Engineer: The target is a type II toxin-antitoxin system VapC family toxin from Brevundimonas sp.

Target sequence: MSTIILDSNVLLWWMAGEDRLLRTGWIERIDTQPGMSLSVVSPWELWVRVGTGKLVLPPAFDRVLAEARFDLLPISVADGRRAGLLPLLHKDPFDRMIIAQALNRDATVVTGDKDFAQYGVRTILV

Starting nanobody, numbered sequentially along its chain: EVQLQASGGGFVQPGGSLRLSCAASGATSSNDAQGWFRQAPGKEREFVSAISNGGGETHYYADSVKGRFTISRDNSKNTVYLQMNSLRAEDTATYYCAWLLRSSFTPARLYWGQGTQVTVSS

Folding the sequences together gives this model.
Amino acid sequence: MSTIILDSNVLLWWMAGEDRLLRTGWIERIDTQPGMSLSVVSPWELWVRVGTGKLVLPPAFDRVLAEARFDLLPISVADGRRAGLLPLLHKDPFDRMIIAQALNRDATVVTGDKDFAQYGVRTILV
Amino acid sequence: EVQLQASGGGFVQPGGSLRLSCAASGATSSNDAQGWFRQAPGKEREFVSAISNGGGETHYYADSVKGRFTISRDNSKNTVYLQMNSLRAEDTATYYCAWLLRSSFTPARLYWGQGTQVTVSS
């Protein structure tokens, strides 16, 4: 069974109950199915958005994330090497790390960004 | 906490119609979204339709049901409806209502009703 990694926006949409995620059935799947993974870069990215004034997170965000059944993926040396060497199709370092982690693990990324597939990573587009 | 009661399923011939209802009790808000999902035997649960207040009232439909199904709600009764017309054999499934409770203070939470069976057969 392959690993499923949620990108940072999908995590945010799940937390917010966004219509775009509701209509895909992915809110239910994230809530109930095991084997969902999250890169440690996703909470980092979201808190950067809070710190720069571009996002407001609910007060319980950290507690709910800690209580969720996500497998948290640390960054390995190999992940760092792959992320640094990806073609410059995306400049966002958080996205590049998620893509690298997925490639190194032969994982599938759930994302709203159709351009992730340009790196040869398997995607589920939401 | 939200509790949901779905009803209105049954047997119907192809081309027929059914109306599903889902009544909610408990804490709800005007910012919530409501929806319908269905699950046929041996298949995964799939999205059918949703009604949401994000940016004004918005209705969503899966491609397979557009033009045949209509979602609506009566906020005074905390009830969401799915009118299903021109039913086909492939619409046979257990239908589940869902209520998405939204808050700016906590992550959103999805509640499910017990299913109601819809069977479309000659």
């Amino acid at each position: 069974m392959s690993t499923i990694i949620l990108d940072s926006n999908v995590l945010l949409w799940w937390m917010a109950g966004e219509d775009r995620l509701l209509r895909t059935g992915w809110i239910e799947r994230i809530d109930t199915q095991p084997g969902m993974s999250l890169s440690v870069v996703s909470p980092w990215e979201l808190w950067v958005r809070v710190g720069t004034g571009k996002l407001v997170l609910p007060p319980a965000f950290d507690r709910v994330l800690a209580e969720a059944r996500f497998d948290l993926l640390p960054i390995s040396v190999a992940d760092g090497r792959r992320a640094g060497l990806l073609p410059l199709l995306h400049k966002d370092p958080f996205d590049r790390m998620i893509i690298a982690q997925a490639l190194n693990r032969d994982a599938t990324v759930v994302t709203g960004d159709k351009d992730f597939a340009q790196y040869g990573v398997r995607t589920i587009l939401v | 906490e939200v509790q949901l009661q779905a009803s209105g399923g049954g047997f119907v011939q192809p081309g027929g119609s059914l109306r599903l209802s889902c009544a909610a009790s408990g804490a709800t808000s005007s910012n919530d979204a409501q929806g319908w999902f269905r699950q046929a035997p041996g298949k995964e649960r799939e999205f059918v339709s949703a009604i949401s207040n994000g940016g004004g009232e918005t209705h969503y439909y899966a491609d397979s049901v557009k033009g045949r199904f209509t979602i609506s709600r009566d906020n005074s009764k905390n009830t969401v409806y799915l009118q299903m017309n021109s039913l086909r054999a492939e619409d046979t499934a257990t239908y589940y209502c869902a209520w998405l409770l939204r808050s700016s203070f906590t992550p959103a939470r999805l509640y499910w009703g017990q299913g109601t069976q819809v069977t479309v057969s000659s």

Analyst: Every structure and effect here is a computed prediction, untested by experiment.

Engineer: What does Ser104→Arg + Pro107→Phe do in the nanobody's CDR3?

Analyst: The variant is expected to be a weaker binder. Ser104 grazes the target's Pro58, while arginine finds no lasting contact. Phe107 keeps proline's packing on the target's Met15, Pro58 and Val64 and adds Ala60 and Phe61, so wider contact alone doesn't ensure a gain.

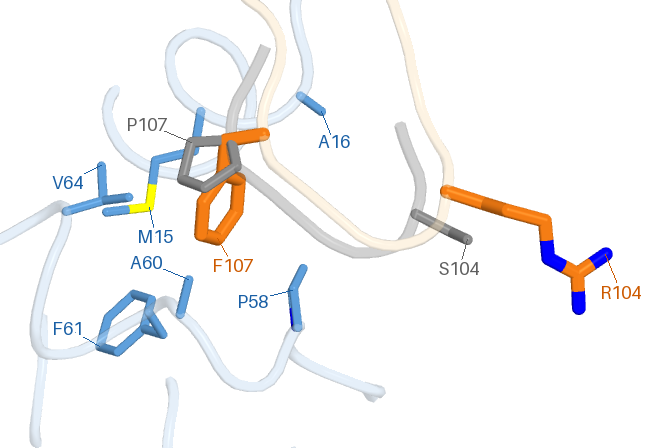
Pro107→Phe + Ser104→Arg near the target's Met15, Pro58 and Val64, with old side chains gray, new ones orange and target residues blue. The close-ups each come from a single predicted structure, whose polar contacts are dashed; some don't hold up in repeat predictions, and the text doesn't count them.

Engineer: And Phe105→Tyr, in the same loop?

Analyst: Predicted binding is essentially unchanged. Either ring only brushes the target's Pro58 and Pro59, so the hydroxyl seems to add little.

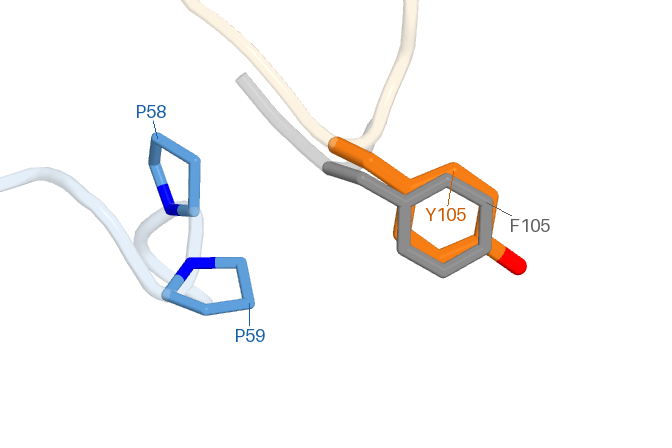
Phe105→Tyr beside the target's Pro58 and Pro59.

Engineer: What about Ser52→Tyr + Leu100→Tyr?

Analyst: I expect a much weaker binder, with no reliable placement on the target. Ser52, in CDR2, hydrogen-bonds to the target's Asp19, and Leu100, in CDR3, rests against its Gly17, Leu22 and Ile27. A bulky ring could crowd either spot.

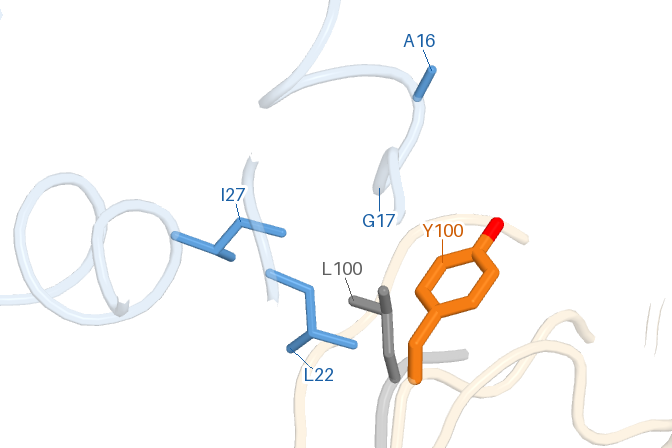
Leu100→Tyr, overlaid on the earlier pose, with the target's Gly17, Leu22 and Ile27.

Engineer: How does Pro107→Met + Leu110→Asn fare?

Analyst: It is expected to bind far more weakly, and its pose is uncertain. Leu110, in CDR3, lies against the target's Ile27 and Glu28, where polar asparagine may be a poor substitute. Losing proline's rigidity could also matter.

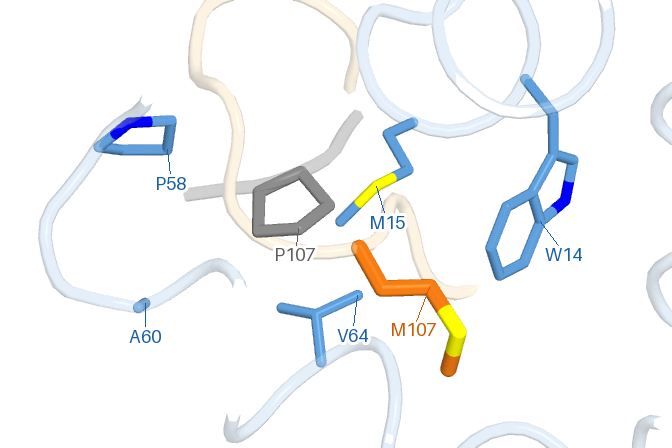
Pro107→Met near the target's Met15, Pro58 and Val64.

Engineer: Ser52→Thr + Ser104→Asp?

Analyst: A weaker binder is expected, without a dependable pose. Threonine keeps a hydroxyl, but its methyl might disturb the bond to the target's Asp19. Aspartate also adds charge near the target's Pro58, so the cause is unresolved.

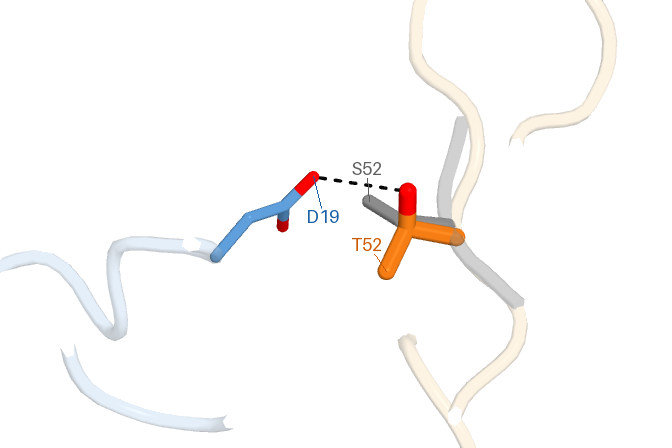
Ser52→Thr beside the target's Asp19.

Engineer: What happens with Leu100→Gly?

Analyst: This should be a far weaker binder, and its position is unclear. Glycine removes the side chain covering the target's Gly17, Leu22 and Ile27, probably leaving a hydrophobic gap.

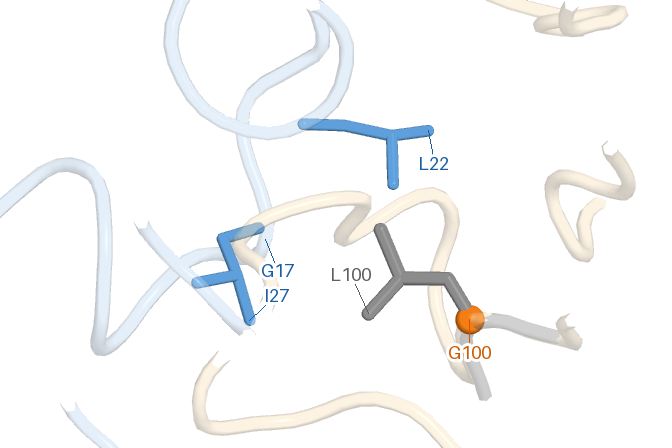
Leu100→Gly, overlaid on the earlier pose, with the target's Gly17, Leu22 and Ile27.

Engineer: And Thr106→Ser in CDR3?

Analyst: The prediction is a comparable binder. Threonine's faint touch on the target's Pro58 disappears, apparently at little cost.

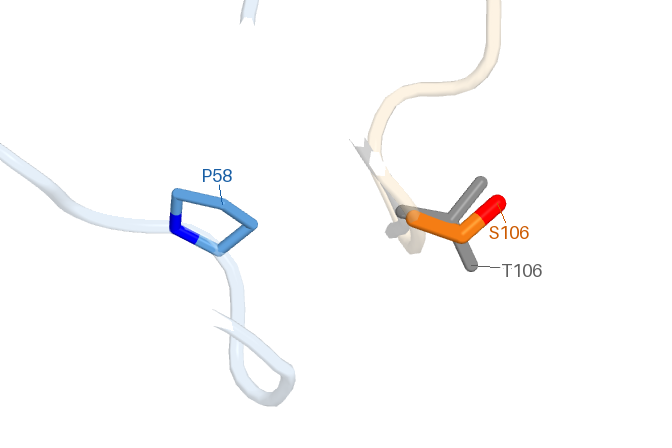
Thr106→Ser near the target's Pro58.

Engineer: What about Arg102→Val, also in CDR3?

Analyst: Expect a much weaker binder, with no trustworthy pose. Arg102 forms a salt bridge with the target's Asp19 and a hydrogen bond to its Gly17 backbone. Valine's short, nonpolar side chain can do neither, which likely explains the loss.

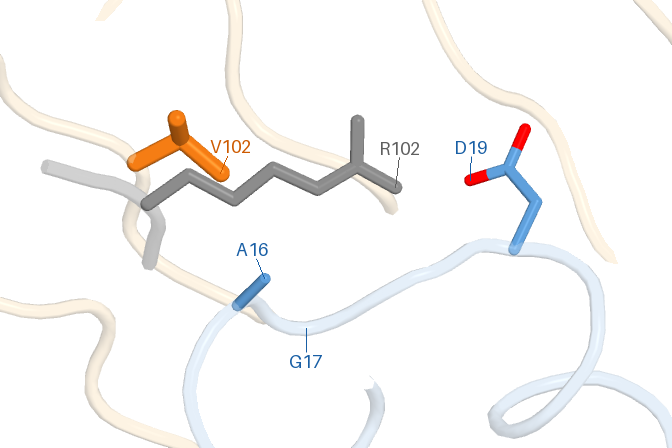
Arg102→Val, overlaid on the earlier pose, with the target's Gly17 and Asp19.

Engineer: And its neighbor, Leu101→Lys?

Analyst: That is expected to be a stronger binder, and it replaces the starting sequence as the working design. Neither residue touches the target consistently, so contacts don't explain the gain.

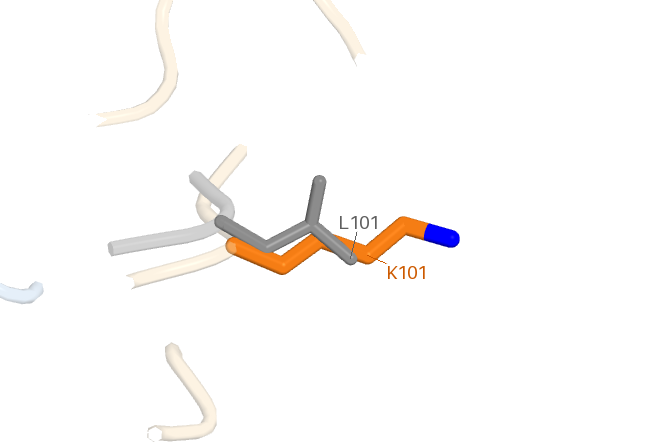
Leu101→Lys, with no target residue close enough to show.

Engineer: What does Phe105→Glu + Leu110→Phe do on top of that?

Analyst: The predictions point to a stronger binder, and both mutations join the working design. Glu105 just skims the target's Pro58 and Pro59, as phenylalanine does. Phe110 retains leucine's contacts with the target's Ile27 and Glu28 and reaches Leu22. Fuller hydrophobic packing may help, though neither mutation is assessed alone.

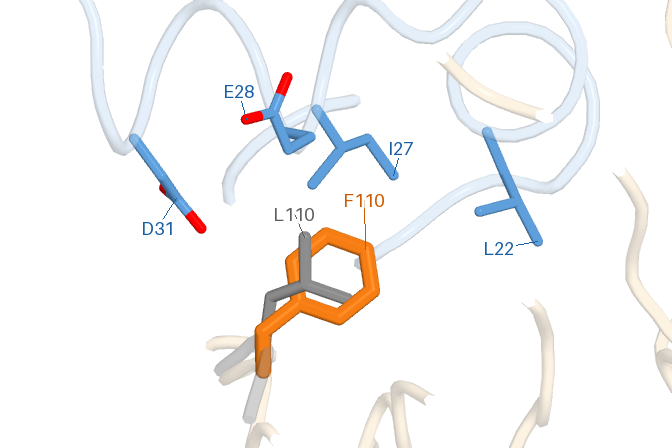
Leu110→Phe with the target's Leu22, Ile27 and Glu28.

Engineer: How about Leu100→Met?

Analyst: It is expected to be a far weaker binder than the working design. There, Leu100 contacts the target's Gly17 and Leu22. Methionine adds Ile27, but framework Glu44 loses its hydrogen bond to the target's Gln33. Perhaps the longer side chain shifts how the nanobody sits.

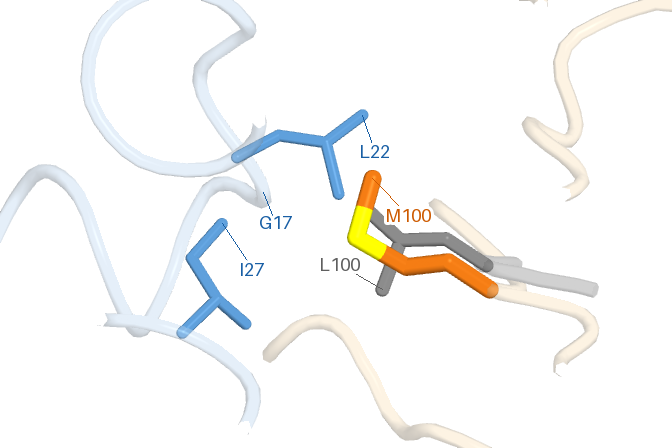
Leu100→Met with the target's Gly17, Leu22 and Ile27.

Engineer: And Leu100→Tyr by itself?

Analyst: Predicted binding is much weaker, and the pose is unreliable. With smaller, longer and aromatic replacements all losing, the site by the target's Gly17 and Leu22 seems to need leucine's shape.

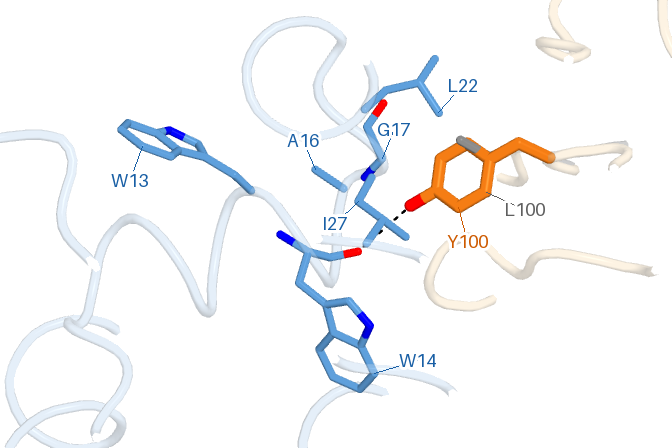
Leu100→Tyr among the target's Trp14, Gly17, Leu22 and Ile27.

Engineer: What about Gly54→Ala in CDR2?

Analyst: It should bind about as well as the working design. Both residues make only glancing contact with the target's Asp19, so the methyl seems merely tolerated.

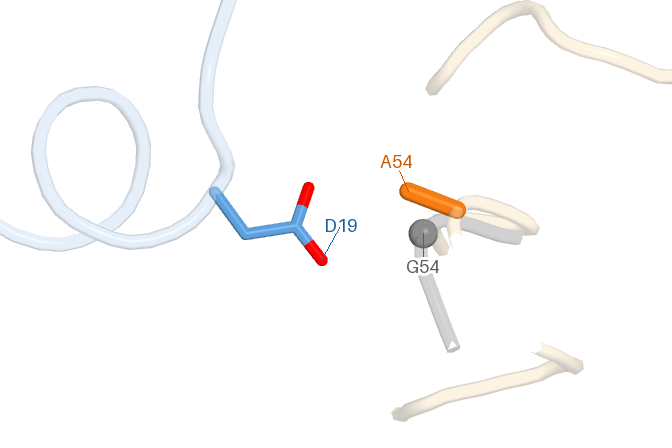
Gly54→Ala near the target's Asp19.

Engineer: Gly54→Met + Pro107→Asn?

Analyst: A stronger binder is expected, and the working design takes both. Met54 reaches the target's Glu18 and packs against it. Asn107 keeps contact with the target's Met15 and Val64 but leaves Pro58, while Glu105 gains a backbone-to-backbone hydrogen bond with the target's Ala60. The loop may settle differently, but the credit can't be divided.

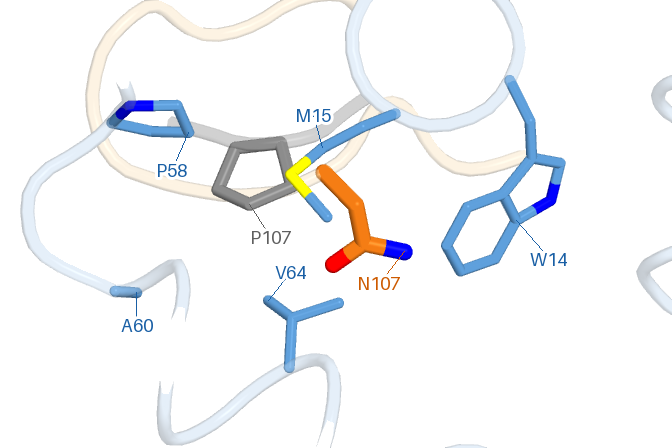
Pro107→Asn near the target's Met15, Pro58, Ala60 and Val64.

Engineer: What of Glu105→Met + Ala108→Met in CDR3?

Analyst: That variant is expected to be a much weaker binder, with its placement in doubt. In the working design, Glu105 lies against the target's Pro59 and bonds to Ala60, while Ala108 pairs backbone to backbone with the target's Met15. Such close approaches may leave little room for methionine, particularly in place of alanine.

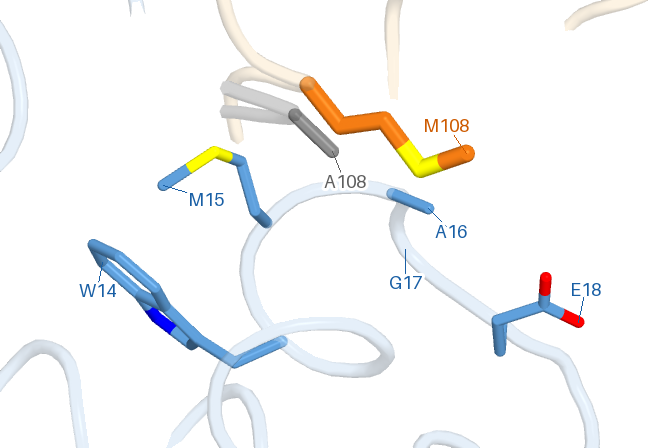
Ala108→Met, overlaid on the earlier pose, with the target's Trp14, Met15 and Ala16.

Engineer: And Arg102→Asn + Glu105→Trp?

Analyst: I expect a far weaker binder, again without a credible pose. Neutral asparagine cannot keep the salt bridge to the target's Asp19, consistent with the valine result. Tryptophan might also disturb the loop near the target's Pro59.

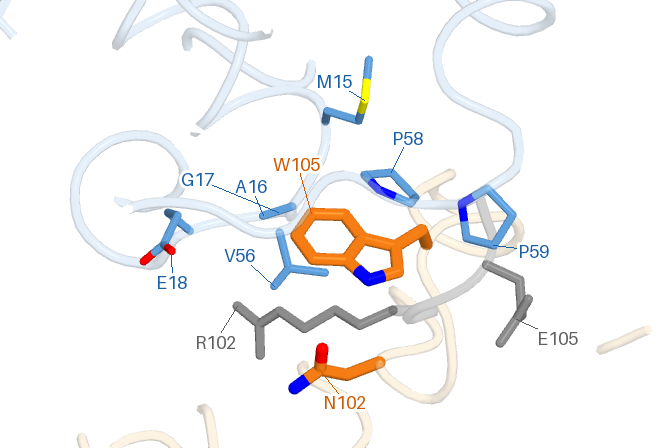
Arg102→Asn + Glu105→Trp, overlaid on the earlier pose, near the target's Gly17, Pro58 and Pro59.

Engineer: Which design comes out best overall?

Analyst: The one carrying Gly54→Met + Leu101→Lys + Phe105→Glu + Pro107→Asn + Leu110→Phe. It is expected to be a far stronger binder than the start, and its interface is predicted with confidence.

Final sequence: EVQLQASGGGFVQPGGSLRLSCAASGATSSNDAQGWFRQAPGKEREFVSAISNMGGETHYYADSVKGRFTISRDNSKNTVYLQMNSLRAEDTATYYCAWLKRSSETNARFYWGQGTQVTVSS

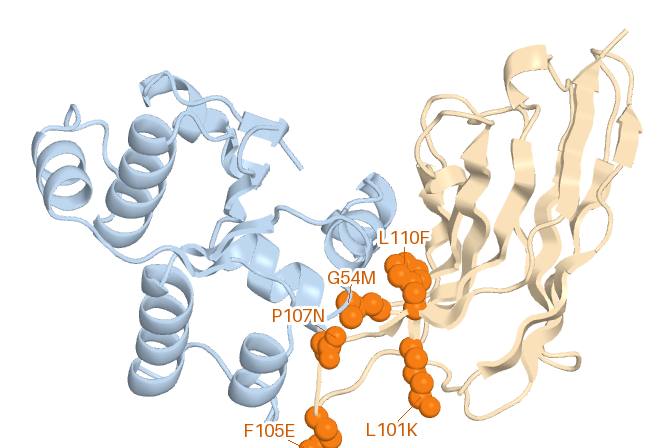
The final complex, with the target pale blue, the binder pale orange and side chains that differ from the start as orange spheres.

Engineer: So what does this target want from a binder?

Analyst: The predictions favor polar partners around the target's Asp19: the nanobody's Arg102 for the salt bridge, with Ser52 and Tyr60 for hydrogen bonds. The target's Leu22 and Ile27 suit hydrophobic cover, with leucine specifically at binder position 100, phenylalanine at 110, and Phe47 and Ala50 on Leu22. The framework contributes too: Glu44 pairs with the target's Arg29 and Gln33, while Phe37, Arg45 and Trp112 lie against its Glu28.

CDR3 is modelled making backbone bonds from Glu105 and Ala108 to the target's Ala60 and Met15, and a hydrogen bond from Thr106 to its Arg63. Lys101 is favored for unclear reasons, while Met54 with Asn107, and Glu105 with Phe110, are supported only as pairs. The predictions argue against replacing Leu100 or Arg102 and, less firmly because those mutations come paired, against added bulk at 52 or 108 or a polar residue at 110.